Reading substitutions in a minibinder against a Corallococcus L7/L12 domain protein

The target is the ribosomal protein L7/L12 C-terminal domain-containing protein from Corallococcus.

Target sequence: MDFSKKAVDVLSELRGRGLTVEQALNEMRGMKLGLINVVKALRAVEGMGLRDAVDLMDSRGDSKEF

Starting minibinder sequence: SMRVVIRMAKDLINIYRGKDEELVKLIAQAVKEAEKVVDDKLIPPFSRKISELLFDAAKREKDPEVKEELLDNAEFFEEMAEKFEEALNQ

The predicted pose of the binder on its target:
């Protein structure tokens, strides 16, 4: 199963519903898409730089939940 | 942080289990070694090691879809090494 595409689709849909990035990430916890796929999704959907996406996930402290 | 980078490398084990068991073994070994000393200064060499393993796996991969995925992930970790090395040198 291609979880990288699923992570992009889920993040894009949540953002399209008006959720903030933080709210969208909260919804994505527990979906087991893989942290790497969430970071890639942040880059694709939000245009976030690699360092910034990694730092964001680090600052949240819940990386294991993805 | 190095913990986040290690976590992403662990995700590769899940991605390639059943697709390339030699790659899984080599990534697991690199992760185990990295967990002994978790230090952000080690992000660039660790990321380059992971990228090297992915690139070498891509060279032997016959499924073009899996090969493309391996190369994309190798590029992801090479960029990681570059971006974190730049930050350390500033």
């Amino acid at each position: 199963m291609d979880f990288s595409k699923k992570a992009v689709d889920v993040l894009s849909e949540l953002r399209g519903r008006g959720l903030t990035v933080e709210q969208a990430l909260n919804e994505m916890r527990g979906m087991k898409l893989g942290l790497i796929n969430v970071v890639k999704a942040l880059r694709a959907v939000e245009g976030m730089g690699l360092r910034d996406a990694v730092d964001l996930m680090d600052s949240r402290g819940d990386s294991k939940e993805f | 942080s190095m913990r986040v980078v290690i976590r992403m490398a662990k995700d590769l084990i899940n991605i390639y289990r059943g697709k390339d068991e030699e790659l899984v073994k080599l990534i697991a070994q690199a992760v185990k070694e990295a967990e002994k000393v978790v230090d952000d200064k080690l992000i660039p060499p660790f990321s380059r090691k992971i990228s090297e393993l992915l690139f070498d796996a891509a060279k032997r991969e016959k499924d073009p879809e899996v090969k493309e995925e391996l190369l994309d992930n190798a590029e992801f970790f090479e960029e990681m090494a570059e971006k974190f090395e730049e930050a350390l040198n500033q």

Every statement about binding here comes from a prediction, and the structures, like the outcomes, are computed rather than measured.

What happens when the starting binder receives R7Q/E79M? The pair is predicted to be helpful. In binder helix 1, Q7 rests against the target's L35, as the arginine did. In helix 4, E79 had a salt bridge to the target's R43 and touched its L50; M79 gives up the charge pairing and lies against both. The binder's S1 and D11 also settle against the target's D58 and L35, respectively. Neither substitution can be credited alone, and both are carried forward in the best design so far.

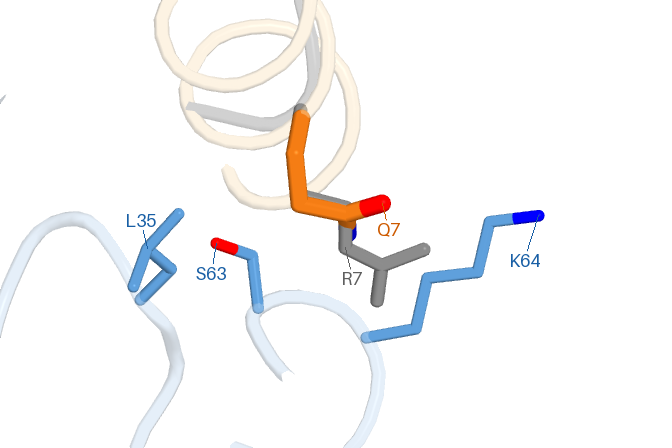
R7Q beside the target's L35, S63 and K64, with the old side chain gray, the new one orange and target residues blue. Each close-up shows one of several predicted models, with close polar atoms joined by dashes; the text follows the consensus of the predictions, so the two can differ.

How does this design respond to M8N/L12Q, two polar replacements in helix 1? They are predicted to be very harmful. M8 had nestled among the target's L35, I36 and V39, while L12 only grazed I36. The variant cannot be placed on the target with confidence, so its contacts are unknown, but amides are probably poor partners for this hydrophobic patch.

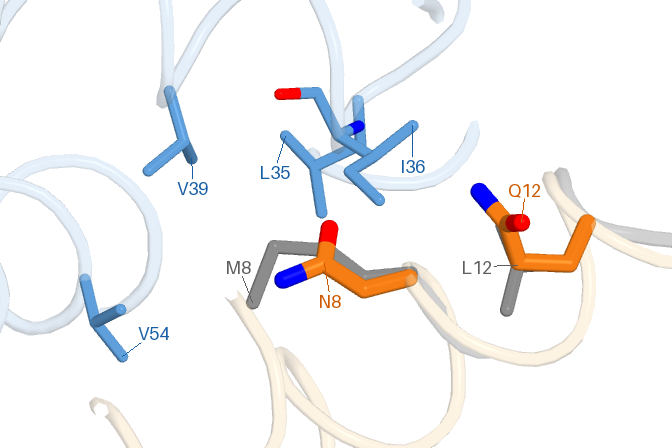
M8N/L12Q laid onto the earlier design's pose, with the target's L35, I36, V39 and V54.

What about M8V alone, which keeps the position hydrophobic? This too is predicted to be very harmful. Valine still meets the target's L35 and I36 but no longer reaches V39, and the salt bridge between binder D72 and target K40 disappears. The site seems to need methionine's reach as well as its nonpolar character.

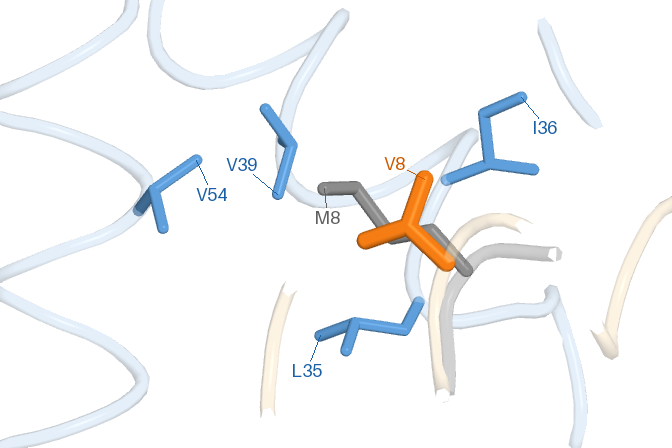
M8V with the target's L35, I36, V39 and V54.

Does it matter if D11N turns an acid in helix 1 into its amide? The prediction is that it is very harmful. D11 sits against the target's G34, L35 and I36 and forms hydrogen bonds to the backbone of L35 and I36. N11 keeps the bond to L35 but loses I36 altogether. A likely reason is that both carboxylate oxygens can accept bonds from backbone NH groups where a target helix begins, whereas asparagine replaces one oxygen with a donor and carries no charge.

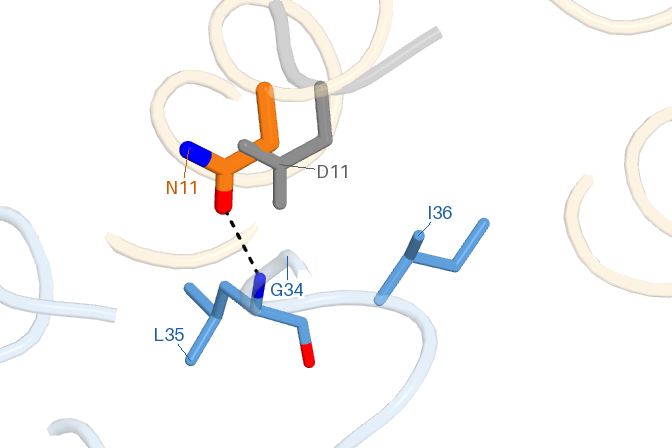
D11N with the target's G34, L35 and I36.

And if D11L puts a nonpolar side chain there? Again the substitution is predicted to be very harmful. No reliable bound arrangement emerges. Leucine's side chain cannot form hydrogen bonds, which suggests that hydrophobic neighbours do not make up for losing aspartate's hold on the target backbone.

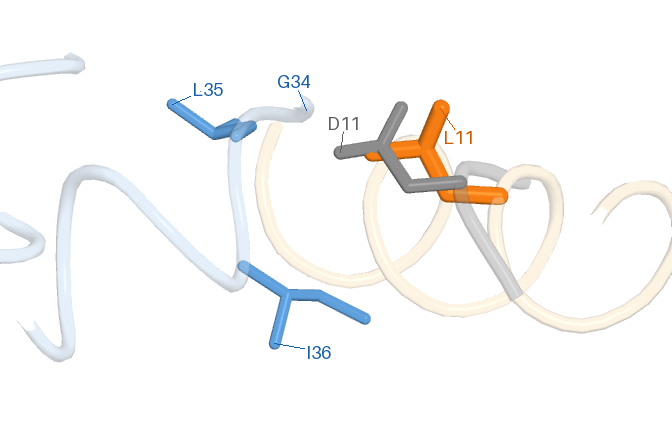
D11L with the target's G34, L35 and I36.

What follows from L12I/M79K, with one substitution in helix 1 and one in helix 4? Together they are predicted to be very harmful. I12 makes fuller contact with the target's I36 than leucine did. K79 still touches the target's L50 but brings a positive charge close to its R43, and binder A87 loses contact with target R51. Repulsion is a plausible cause, although the pair does not separate it from an effect of I12.

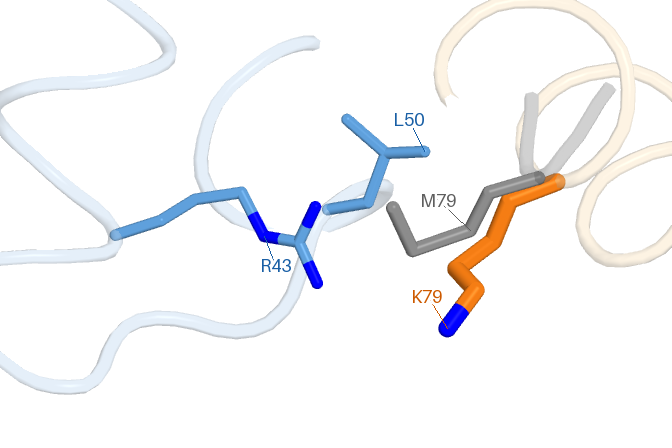
M79K with the target's R43 and L50.

How does helix 4 take N73D/F76L? This design is predicted to be harmful. The hydrogen bond from N73 to the target's K40 becomes a salt bridge, but the binder's neighbouring D72 loses its own bridge to that lysine. L76 keeps phenylalanine's contacts with the target's I36, K40 and L50 while missing V39. Elsewhere, binder L12 gains contact with target I36, and binder A87 parts from target R51. A new salt bridge may simply displace an old one.

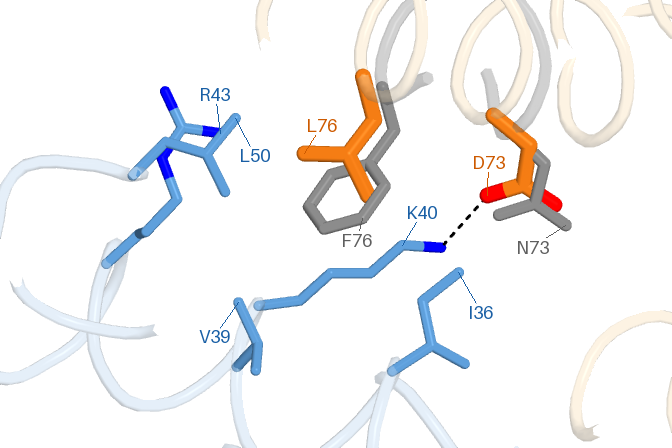
N73D/F76L with the target's I36, V39, K40, R43 and L50.

What does reversing a helix 4 charge with D72K do? It is predicted to be harmful. Aspartate paired with the target's K40, whereas lysine finds no lasting partner on the target. Since this substitution comes alone, it supports the inference that an acid opposite K40 is useful.

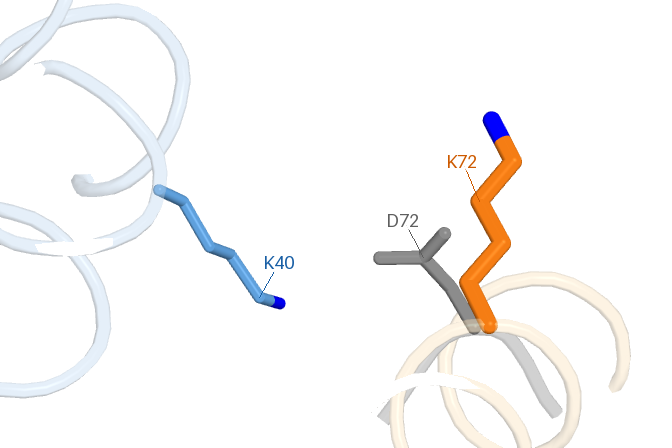
D72K with the target's K40.

What of S1M, in the loop at the binder's N terminus? The substitution is predicted to be helpful. Serine touched the target's D58 and formed a hydrogen bond with it. Methionine bonds to D58 through its backbone and lies across the target's V54, D55 and D58, so the gain probably comes from covering more of that helix while retaining a polar anchor. The best design so far now carries S1M/R7Q/E79M.

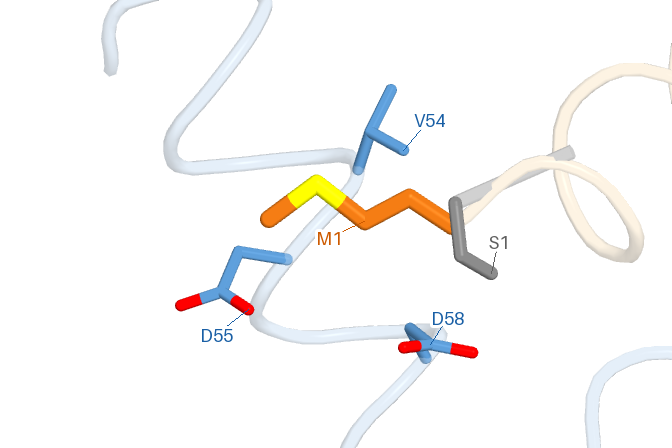
S1M with the target's V54, D55 and D58.

On this new background, how does F76L/M79E fare? It is predicted to be harmless, about level with the best design so far, and is not kept. L76 again misses the target's V39, E79 restores the salt bridge to its R43, and binder M80 gains contact with target V54. Leucine is thus tolerated at 76 in this setting. That hints that N73D was the trouble in the earlier pair, though the backgrounds differ.

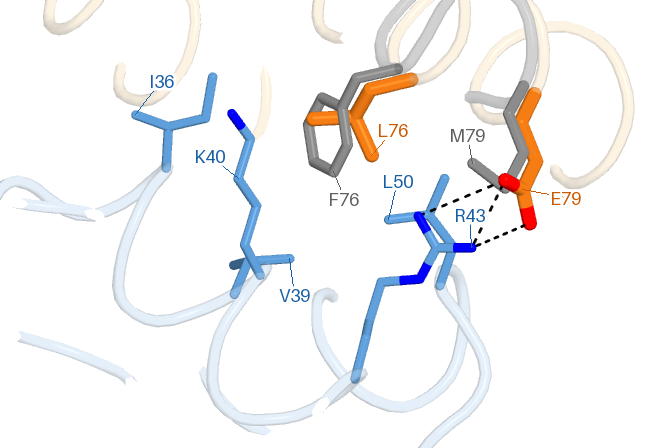
F76L/M79E with the target's I36, V39, K40, R43 and L50.

What do the larger aromatic side chains of Q7Y/F84W bring? The combination is predicted to be harmful. Y7 leaves the target's L35, where glutamine rested, for its S63 and K64. In helix 4, W84 meets the target's R51 and V54, just as phenylalanine did. Either the departure from L35 or tryptophan's bulk could be responsible.

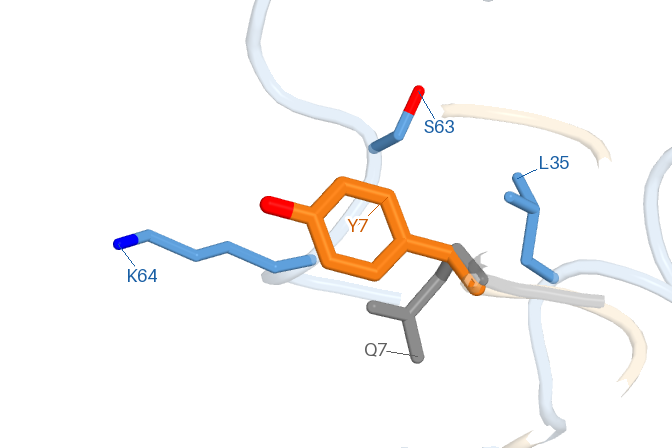
Q7Y with the target's L35, S63 and K64.

Would a ring at position 79, through M79F, change anything? It is predicted to be harmful. Phenylalanine touches the target's R43 and L50 as methionine did, and binder Q7 adds a contact with target S63. These contacts do not explain the loss; perhaps a flexible side chain fits here more easily than a rigid ring.

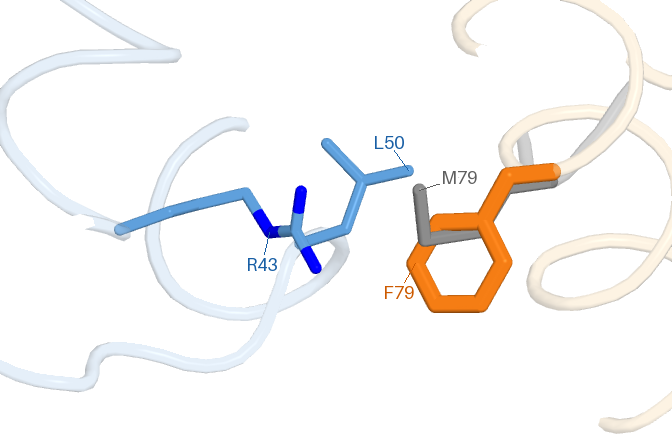
M79F with the target's R43 and L50.

What happens when E68A removes an acid from helix 4? The change is predicted to be harmless, with no clear gain, and is left behind. Neither glutamate nor alanine engages the target consistently, which fits a position outside the interface.

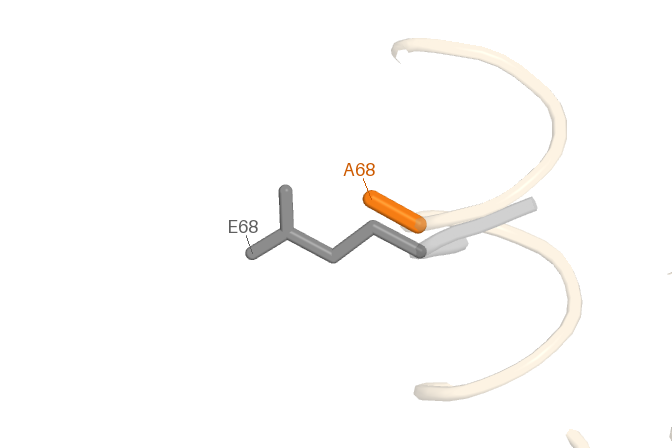
E68A, with no target residue near enough to draw.

How does M79E behave on its own? Restoring the starting residue is predicted to be harmless, and the best design so far keeps methionine. Glutamate regains the salt bridge with the target's R43 and still touches its L50, while binder M80 reaches target V54. Charge pairing and nonpolar contact appear roughly interchangeable here. R7Q may therefore have mattered in the first design, but it has not been tested alone.

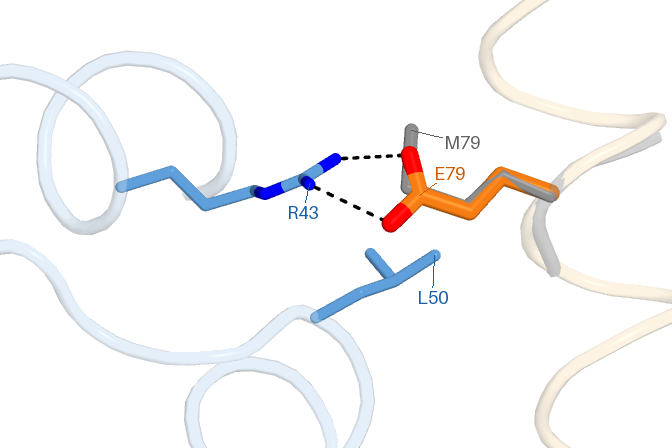
M79E with the target's R43 and L50.

What if V4Y/M8F places two rings on helix 1? The pair is predicted to be very harmful. V4 lay against the target's V54, M57 and D58; tyrosine trades M57 for L35 and forms a hydrogen bond to D58. F8 keeps methionine's partners and adds the target's V54. However, binder M1 picks up target R51 while losing D55 and its backbone bond to D58, and binder Q7 loses target L35. The extra bulk may disturb the neighbours' fit, though neither ring can be blamed alone.

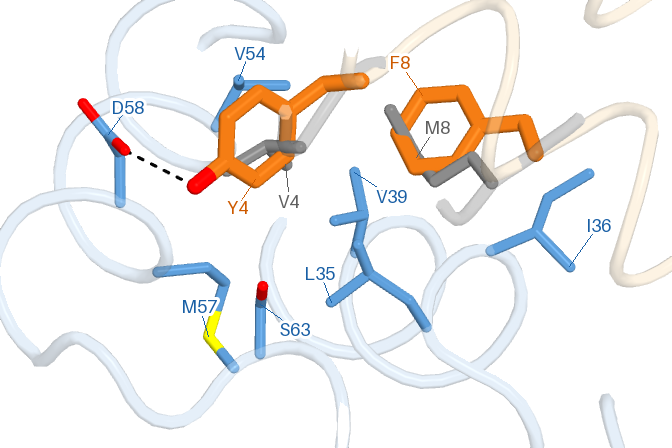
V4Y/M8F with the target's L35, I36, V39, V54, M57, D58 and S63.

How does the binder fare with D11Y/F84I? These substitutions are predicted to be very harmful. Y11 touches the target's L33, G34 and I36 and bonds to its N37, but aspartate's bonds to the backbone of L35 and I36 are gone. I84 makes no stable contact, where phenylalanine met the target's R51 and V54. Both losses may contribute, and the first agrees with the other replacements of D11.

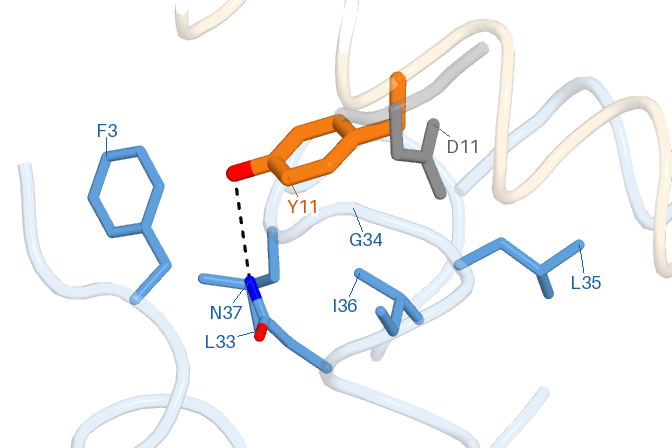
D11Y with the target's F3, L33, G34, L35, I36 and N37.

Does a charge reversal in binder helix 3, K41E, make a difference? It is predicted to be harmless, leaving things about the same, and is not adopted. Neither side chain has a persistent contact with the target, so the charge here probably matters little.

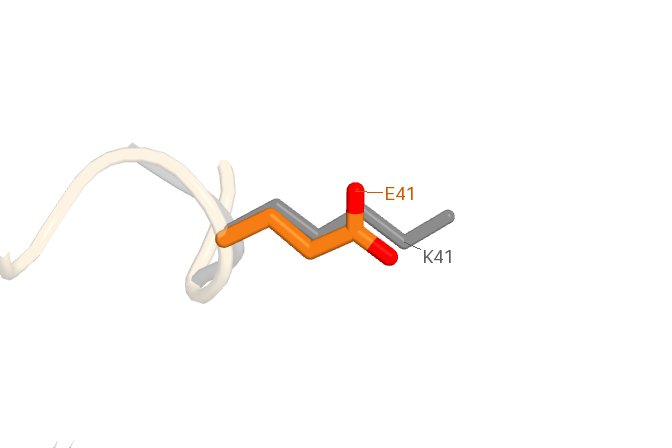
K41E, with no target residue near enough to draw.

The best design overall carries S1M/R7Q/E79M. It is predicted to bind far better than the start, and its interface is modelled with confidence.

Final sequence: MMRVVIQMAKDLINIYRGKDEELVKLIAQAVKEAEKVVDDKLIPPFSRKISELLFDAAKREKDPEVKEELLDNAEFFEMMAEKFEEALNQ

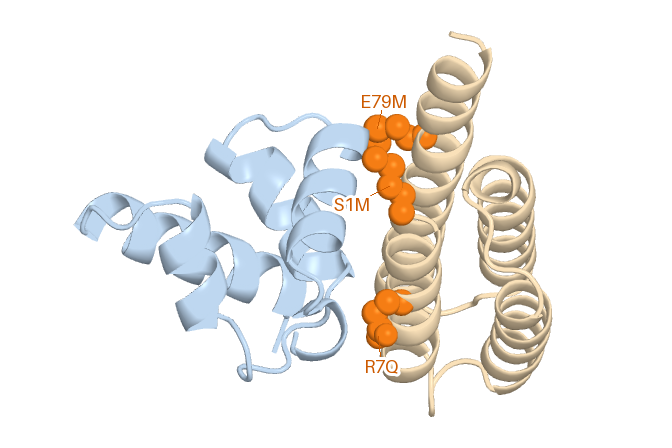
The final complex, with the target pale blue, the binder pale orange and the side chains changed by S1M/R7Q/E79M as orange spheres.

What, then, does this target want from a binder? The predictions favor an interface built on binder helices 1 and 4. In helix 1, they favor aspartate at 11, bonded to the backbone of the target's L35 and I36, and a long, flexible hydrophobe at 8 that reaches its V39. Methionine at 1 covers the target's V54, D55 and D58, accompanied in the best design by a compact valine at 4 and a glutamine at 7.

In helix 4, the predictions favor an acid at 72 facing the target's K40, with neutral N73 beside it, and a hydrophobe at 76, where phenylalanine serves and leucine can be tolerated. Binder position 79 accepts methionine or glutamate against the target's R43 and L50. The binder's F77, M80, F84 and A87 complete the nonpolar surface, though none was varied alone. The predictions argue against replacing D11, shortening M8, or placing lysine at 72 or phenylalanine at 79. Less certainly, because the substitutions came in pairs, they also discourage polar residues at 8 and 12, a positive charge at 79, a second acid at 73, and larger rings at 4, 7, 8 and 84.